Designing a minibinder against a Thiomonas chemoreceptor zinc-binding protein

A phenylalanine, set beside a tyrosine on a helix, is the landmark of this binding site. The target is a chemoreceptor zinc-binding domain-containing protein from Thiomonas, and the binder has 66 residues in three helices.

Target sequence: MSWLDWLRKQATANDLGRQTPHPTTATASSAAEDHPSDLPTPEEGDVPSELAGLDFYSAIATHQRWKNRLKDVVRGQSQETLDPAVVGRCDVCTLGQWLTTQEGDLRIAPELMTRLKEEHAHFHKLAAEVIRLSDQGLHQQALDALRTDAPYNRCSHRVTKLLSQIYFELSEFHKPDSRS

Starting binder: SEEEEEDAEEELEEFLKIILRFIKMMKRGENKKAAKRILKALAANMMGEDSEAYKEFLRMLEEAFR

The predicted pose of the binder on its target:
Amino acid sequence: MSWLDWLRKQATANDLGRQTPHPTTATASSAAEDHPSDLPTPEEGDVPSELAGLDFYSAIATHQRWKNRLKDVVRGQSQETLDPAVVGRCDVCTLGQWLTTQEGDLRIAPELMTRLKEEHAHFHKLAAEVIRLSDQGLHQQALDALRTDAPYNRCSHRVTKLLSQIYFELSEFHKPDSRS
Amino acid sequence: SEEEEEDAEEELEEFLKIILRFIKMMKRGENKKAAKRILKALAANMMGEDSEAYKEFLRMLEEAFR
């Protein structure tokens, strides 16, 4: 079965009409697999998801964690206090700092970097707006701003897409190269 | 609206293309662990980490590349 066919089925089956059983049956999931590969160690992998000084796994995963943090705060399920003036700053987070260090990197298409800088800054502004709505007691508006089709989530998706595209470009330069 | 439905379909198509690129990297064996971790994070962001679609995706991914 093609992976594409399976994924298309899953994407179209995201309808709420599908009933699902319990989330997990195994609570004693041992350390599932300890050493699956015969990698050329002992150079223990510095993060293979890290290219050009950014861990792309962490950068993408942070966007999913932000969504969960915001939901918990808005629903009153978190004791965390988020300052929208701090959250709205895109220049103090790891990705924002990385973007300033990569401004001359010819391995990455300049258009991708420009788009990523813009969407990343926009993401921080949208996150701060959710917090401001919540702080003003406008909880339904804050929840509406976190809906899948709302600007916040669409921006988050664009950021993670751009990160993935940059990862692909950088990974081409990490292939074994017979030029040297 | 119709414009919103067209945008959602485009985003889905681009998401599927990105997933396929990661699967291609994993089959080539280059950065296989990294590609798998990044793909999981991307899918969690796009599908929702609590969704049944994401859980089924993870199960099939582990089975396909165990």

Every structure and binding outcome here comes from prediction, not measurement. Each step is compared with the baseline, the best design so far, and every replacement is in the binder.

1. Problem: What does I38K do where binder Ile38, on helix 2, nestles against target Ser49, Phe56, Tyr57 and Tyr167? Solution: Predicted affinity decreases sharply. The binder can no longer be placed reliably, probably because this largely aromatic pocket cannot accommodate a buried charge.

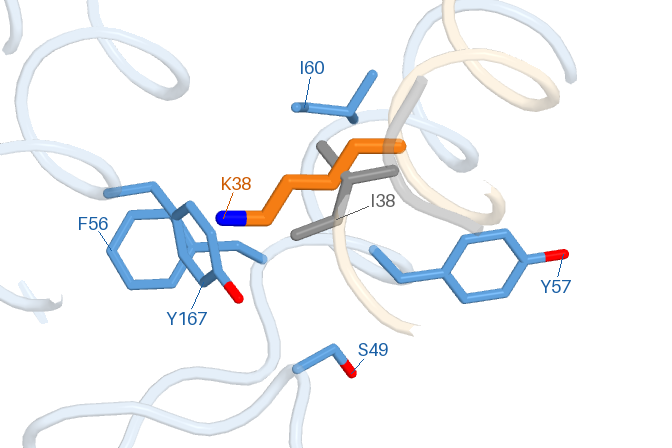
I38K is overlaid on the earlier pose, with the old side chain gray, the new one orange, and target Ser49, Phe56, Tyr57, Ile60 and Tyr167 blue. Each close-up shows one of several predicted models, with close polar atoms joined by dashes; the description keeps to bonds found in a majority of the models.

2. Problem: Binder Glu14, on helix 1, forms a salt bridge with target Lys161. How does E14F fare? Solution: It is predicted to impair binding. The ring rests against the lysine, which apparently does not make up for the lost charge pairing.

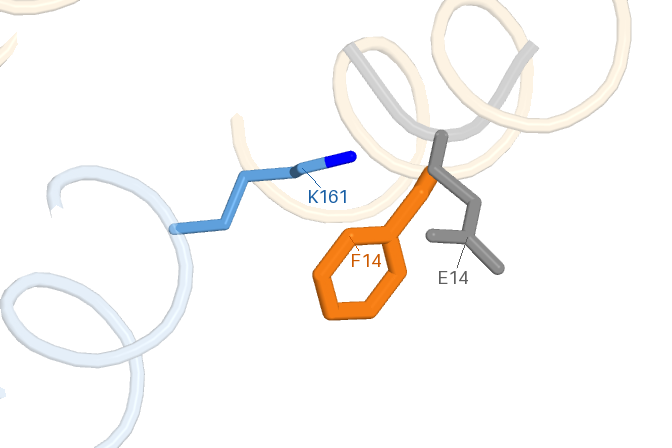
E14F is shown beside target Lys161.

3. Problem: Binder Lys32, at the start of helix 2, makes no lasting contact with the target. What follows from K32P? Solution: A predicted gain makes this the new baseline. Proline makes no lasting contact either, but the binder shifts. Contacts do not explain the result, though proline may stiffen the helix's first turn.

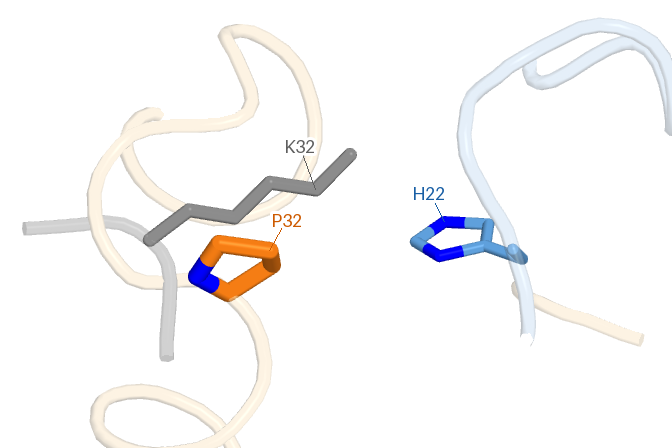
K32P is shown with target His22.

4. Problem: Binder Asn45, on helix 2, hydrogen-bonds to target Ser156 and Thr160 and has a backbone hydrogen bond with His157. What does N45D do? Solution: Predicted affinity decreases. Aspartate keeps the bonds to target His157 and Thr160 and gains a salt bridge with Lys67, but loses Ser156. The binder shifts and sheds other contacts, suggesting that the neutral amide, which both donates and accepts hydrogen bonds, fits better.

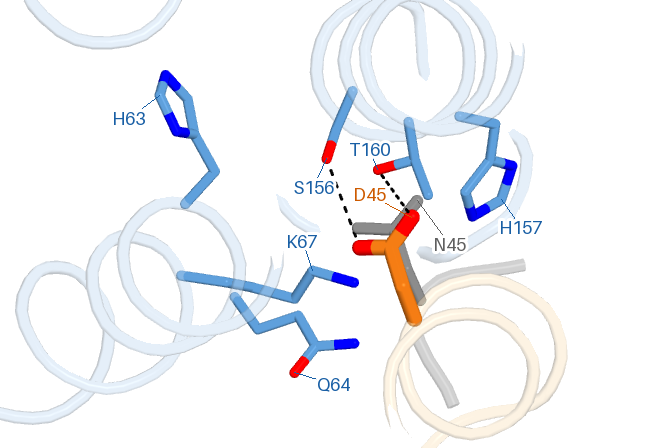
N45D is shown among target Lys67, Ser156, His157 and Thr160.

5. Problem: Binder Arg21 (helix 1) lies against target Phe168, binder Ala44 (helix 2) grazes target Gln64, and binder Ala64 (helix 3) has no regular partner. What about R21F/A44N/A64Y? Solution: The predicted loss is large. The first two positions keep their partners and the tyrosine reaches target Trp3, but binder Ile18 and Phe22 leave target Phe168, and binder Ile38 leaves target Phe56. Added bulk may displace the binder, though no single replacement can be blamed.

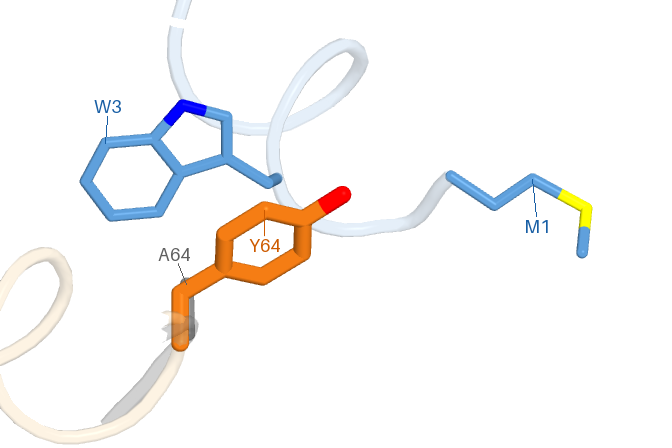
A64Y is shown with target Met1 and Trp3, with the old binder overlaid on the new pose.

6. Problem: Binder Met60, on helix 3, has no persistent target contact in this baseline. Does M60Q matter? Solution: Predicted binding is about the same, so the baseline stays. Glutamine only brushes target Trp3, and contact changes elsewhere may offset one another.

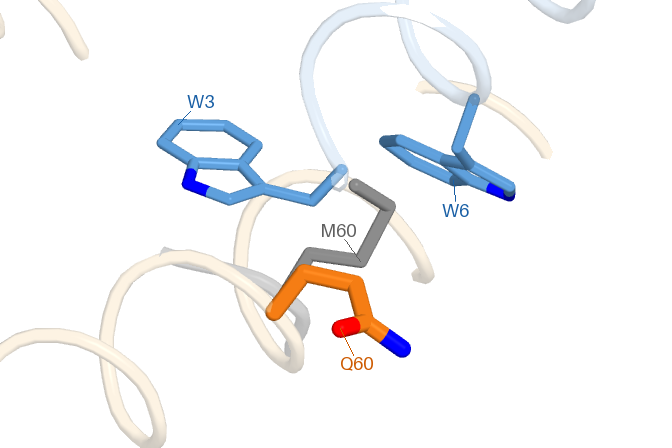
M60Q is shown with target Trp3 and Trp6, with the old binder overlaid on the new pose.

7. Problem: Binder Phe57, on helix 3, leans on target Trp3. What happens when F57Y adds a hydroxyl? Solution: It is predicted to impair binding severely. Tyrosine touches target Trp3, Trp6 and Leu7, and binder Asp7 gains a salt bridge with target Arg154. However, binder helix 2 loses contacts with target Pro48, Ser49 and Phe56, which probably outweighs these additions.

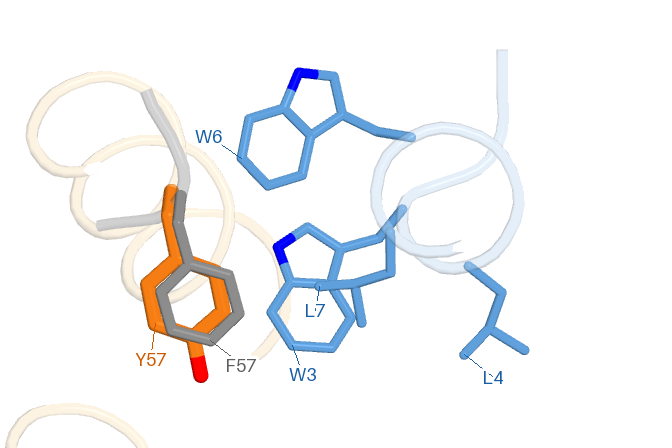
F57Y is shown with target Trp3, Leu4, Trp6 and Leu7.

8. Problem: Binder Leu42, on helix 2, sits against target Thr160. How does L42F compare? Solution: Predicted affinity increases, and the replacement is kept. The ring spans target Thr160 and Lys161, plausibly covering their nonpolar portions more fully. As the binder shifts, its Phe15 meets target Trp3 in place of its Phe57, and its Glu30 pairs with target Lys175.

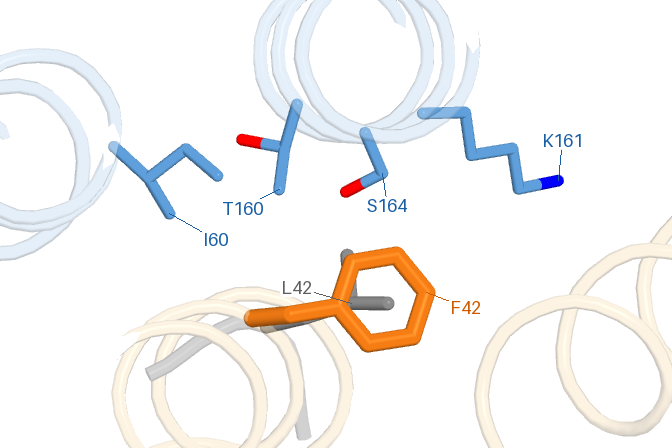
L42F is shown with target Ile60, Thr160, Lys161 and Ser164.

9. Problem: Binder Leu12 (helix 1) touches target Trp3. On binder helix 2, Lys40 has no regular partner and Met46 lies against target His157 and Lys161. What does L12F/K40R/M46Q do? Solution: It is predicted to improve binding, and all three replacements join the baseline. Binder Phe12 stays on target Trp3, the arginine remains unengaged, and the glutamine adds hydrogen bonds to target Thr160 and the His157 backbone. Binder Ile18 gains target Ser164 and Gln165, while binder Glu14 loses its salt bridge. The new hydrogen bonds may contribute, but no replacement is tested alone.

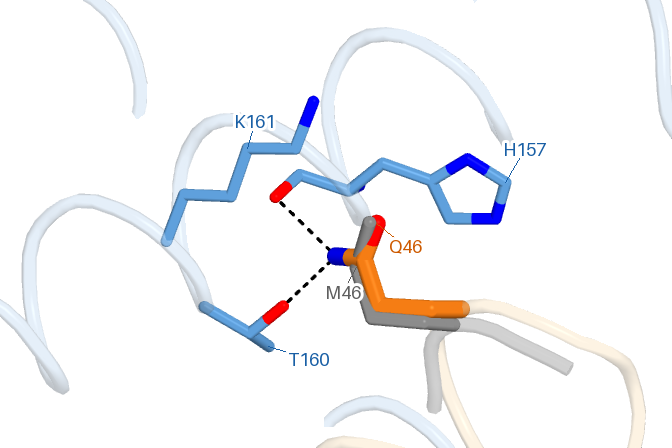
M46Q is shown with target His157, Thr160 and Lys161.

10. Problem: Binder Lys24, on helix 1, stays clear of the target. What comes of K24R? Solution: Predicted affinity holds level, and the baseline stands. Arginine keeps the charge and also finds no partner, which likely explains the result.

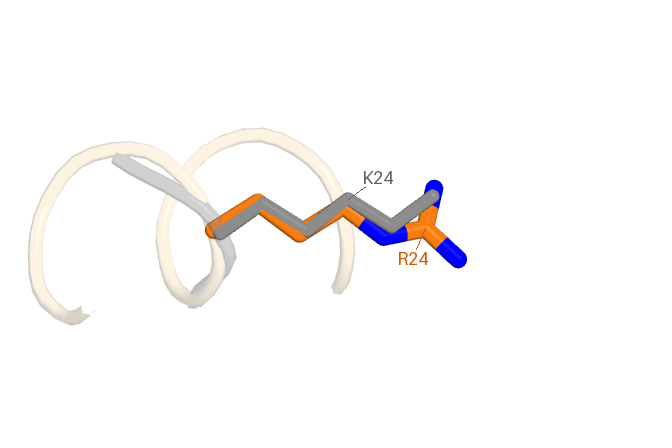
K24R is shown with no target residue near enough to draw.

11. Problem: Binder Asn45 still bonds with target Ser156, His157 and Thr160. How does N45K fare? Solution: The result is a large predicted loss. No dependable bound arrangement emerges, presumably because the long, charged lysine cannot reproduce the compact amide's hydrogen bonds.

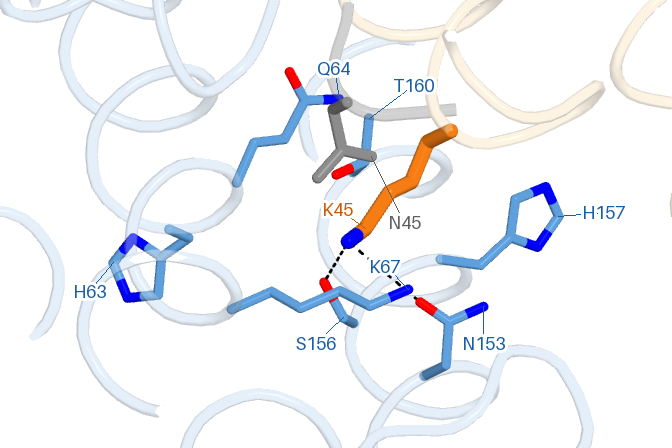
N45K is shown among target Lys67, Ser156, His157 and Thr160.

12. Problem: Binder Lys27, on helix 1, hydrogen-bonds to the backbone of target Gln10 and Ala13 and touches Ala11 and Asp15. What does K27A change? Solution: Predicted binding hardly moves, and lysine stays. Alanine gives up those contacts and just skims target Leu16, suggesting that these bonds are worth little more than bonds to water.

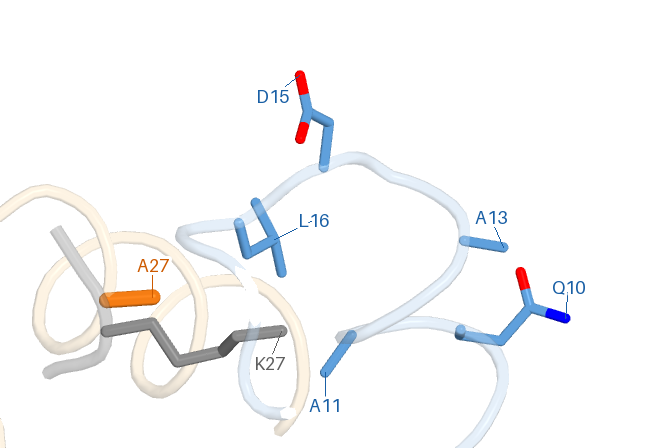
K27A is shown with target Gln10, Ala11, Ala13, Asp15 and Leu16.

13. Problem: Binder Glu56, on helix 3, rests on target Leu4. What if E56R reverses its charge? Solution: The prediction is essentially unchanged, so glutamate remains. Arginine lightly contacts target Met1 and Leu4. Neither side chain forms a salt bridge with the target, which may be why charge matters little.

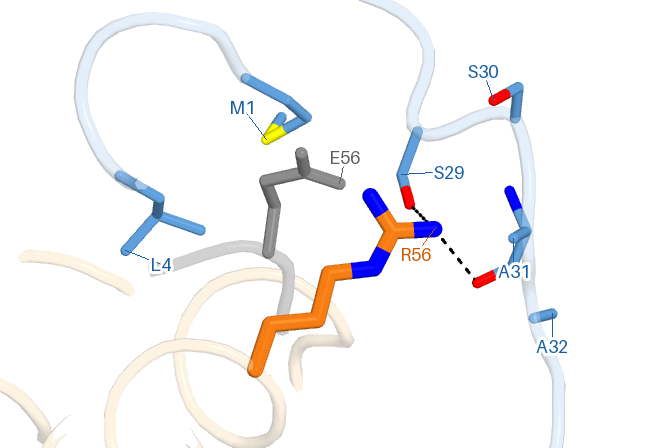
E56R is shown with target Met1, Leu4 and Ser29 through Ala32.

14. Problem: Binder Glu4, early in helix 1, has no lasting target contact. How does E4Y compare? Solution: There is no clear predicted gain or loss, and the baseline holds. Tyrosine also seems too distant to contribute, and contacts lost elsewhere with target Gln64 and Ala11 appear to cost little.

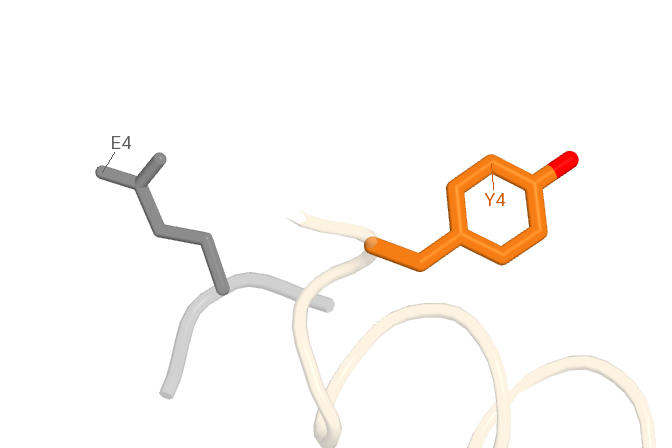
E4Y is shown with the old binder overlaid on the new pose and no target residue in range.

15. Problem: Binder Lys27 bonds to the backbone of target Gln10 and Ala13, binder Arg40 is unengaged, and binder loop residue Glu49 touches target Gln64 and hydrogen-bonds to Asn68. What follows from K27A/R40K/E49P? Solution: Predicted affinity stays about level, and none is adopted. Alanine grazes target Arg18, lysine finds no partner, and proline keeps target Gln64 but not Asn68. The lost hydrogen bonds seem dispensable.

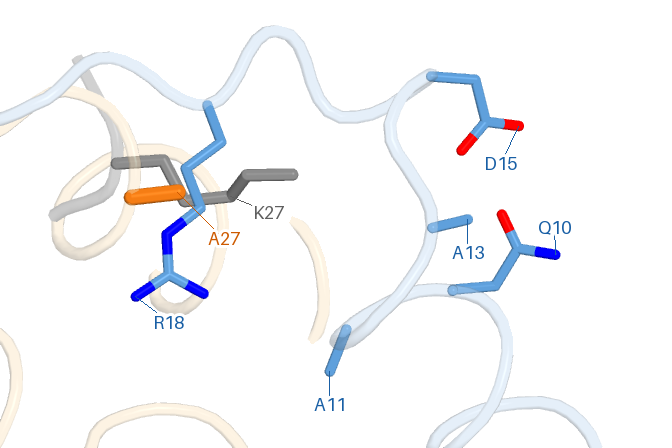
K27A is shown with target Gln10, Ala11, Ala13, Asp15 and Arg18.

16. Problem: Binder loop residue Asn31 touches target Pro48, binder Phe42 covers target Thr160 and Lys161, and binder Asn45 bonds with target Ser156, His157 and Thr160. What does N31F/F42L/N45M do? Solution: Predicted affinity decreases steeply. The new phenylalanine adds target Ser171 and His174, but leucine touches only target Ile60, methionine meets target His157 and Thr160 without hydrogen bonds, and binder helix 1 loses contacts. Earlier steps point toward positions 42 and 45, although this one cannot separate the causes.

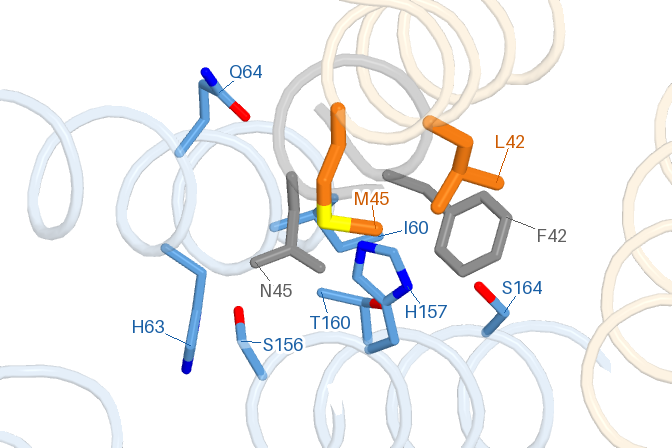
N45M and F42L are shown with target Ile60, Ser156, His157 and Thr160.

The best design comes from step 9 and carries L12F/K32P/K40R/L42F/M46Q, a large predicted gain over the start.

Final binder: SEEEEEDAEEEFEEFLKIILRFIKMMKRGENPKAAKRILRAFAANQMGEDSEAYKEFLRMLEEAFR

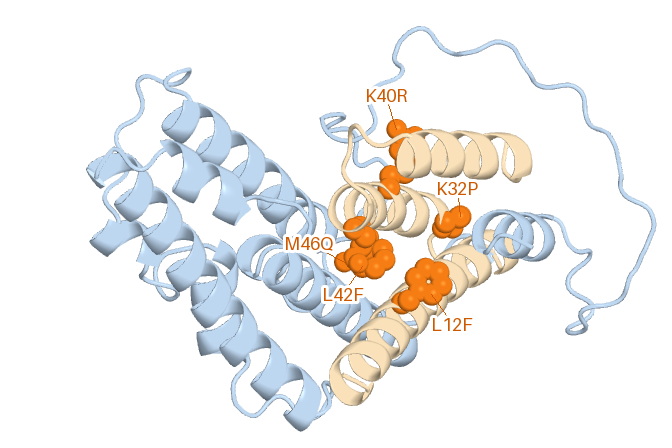
The final complex is shown with the target pale blue, the binder pale orange and side chains that differ from the start as orange spheres.

What does this target want? The predictions favor a close fit along the target helix from Ser156 to Phe168. On binder helix 2, that means asparagine at 45, phenylalanine over leucine at 42, and a hydrophobic residue at 38 beside target Tyr57 and Tyr167. Binder Ile18, Arg21, Phe22 and Met25 surround target Phe168 in the model. Proline is favored at binder position 32, while binder Gln46 and Phe12 are supported only as part of a group. Binder positions 4, 24, 27, 56 and 60 tolerate the replacements tried. The predictions argue against lysine at 38, either charge at 45, tyrosine at 57, trading a salt bridge at 14 for a ring, and added bulk that reaches the target's N-terminal helix at the expense of the central contacts.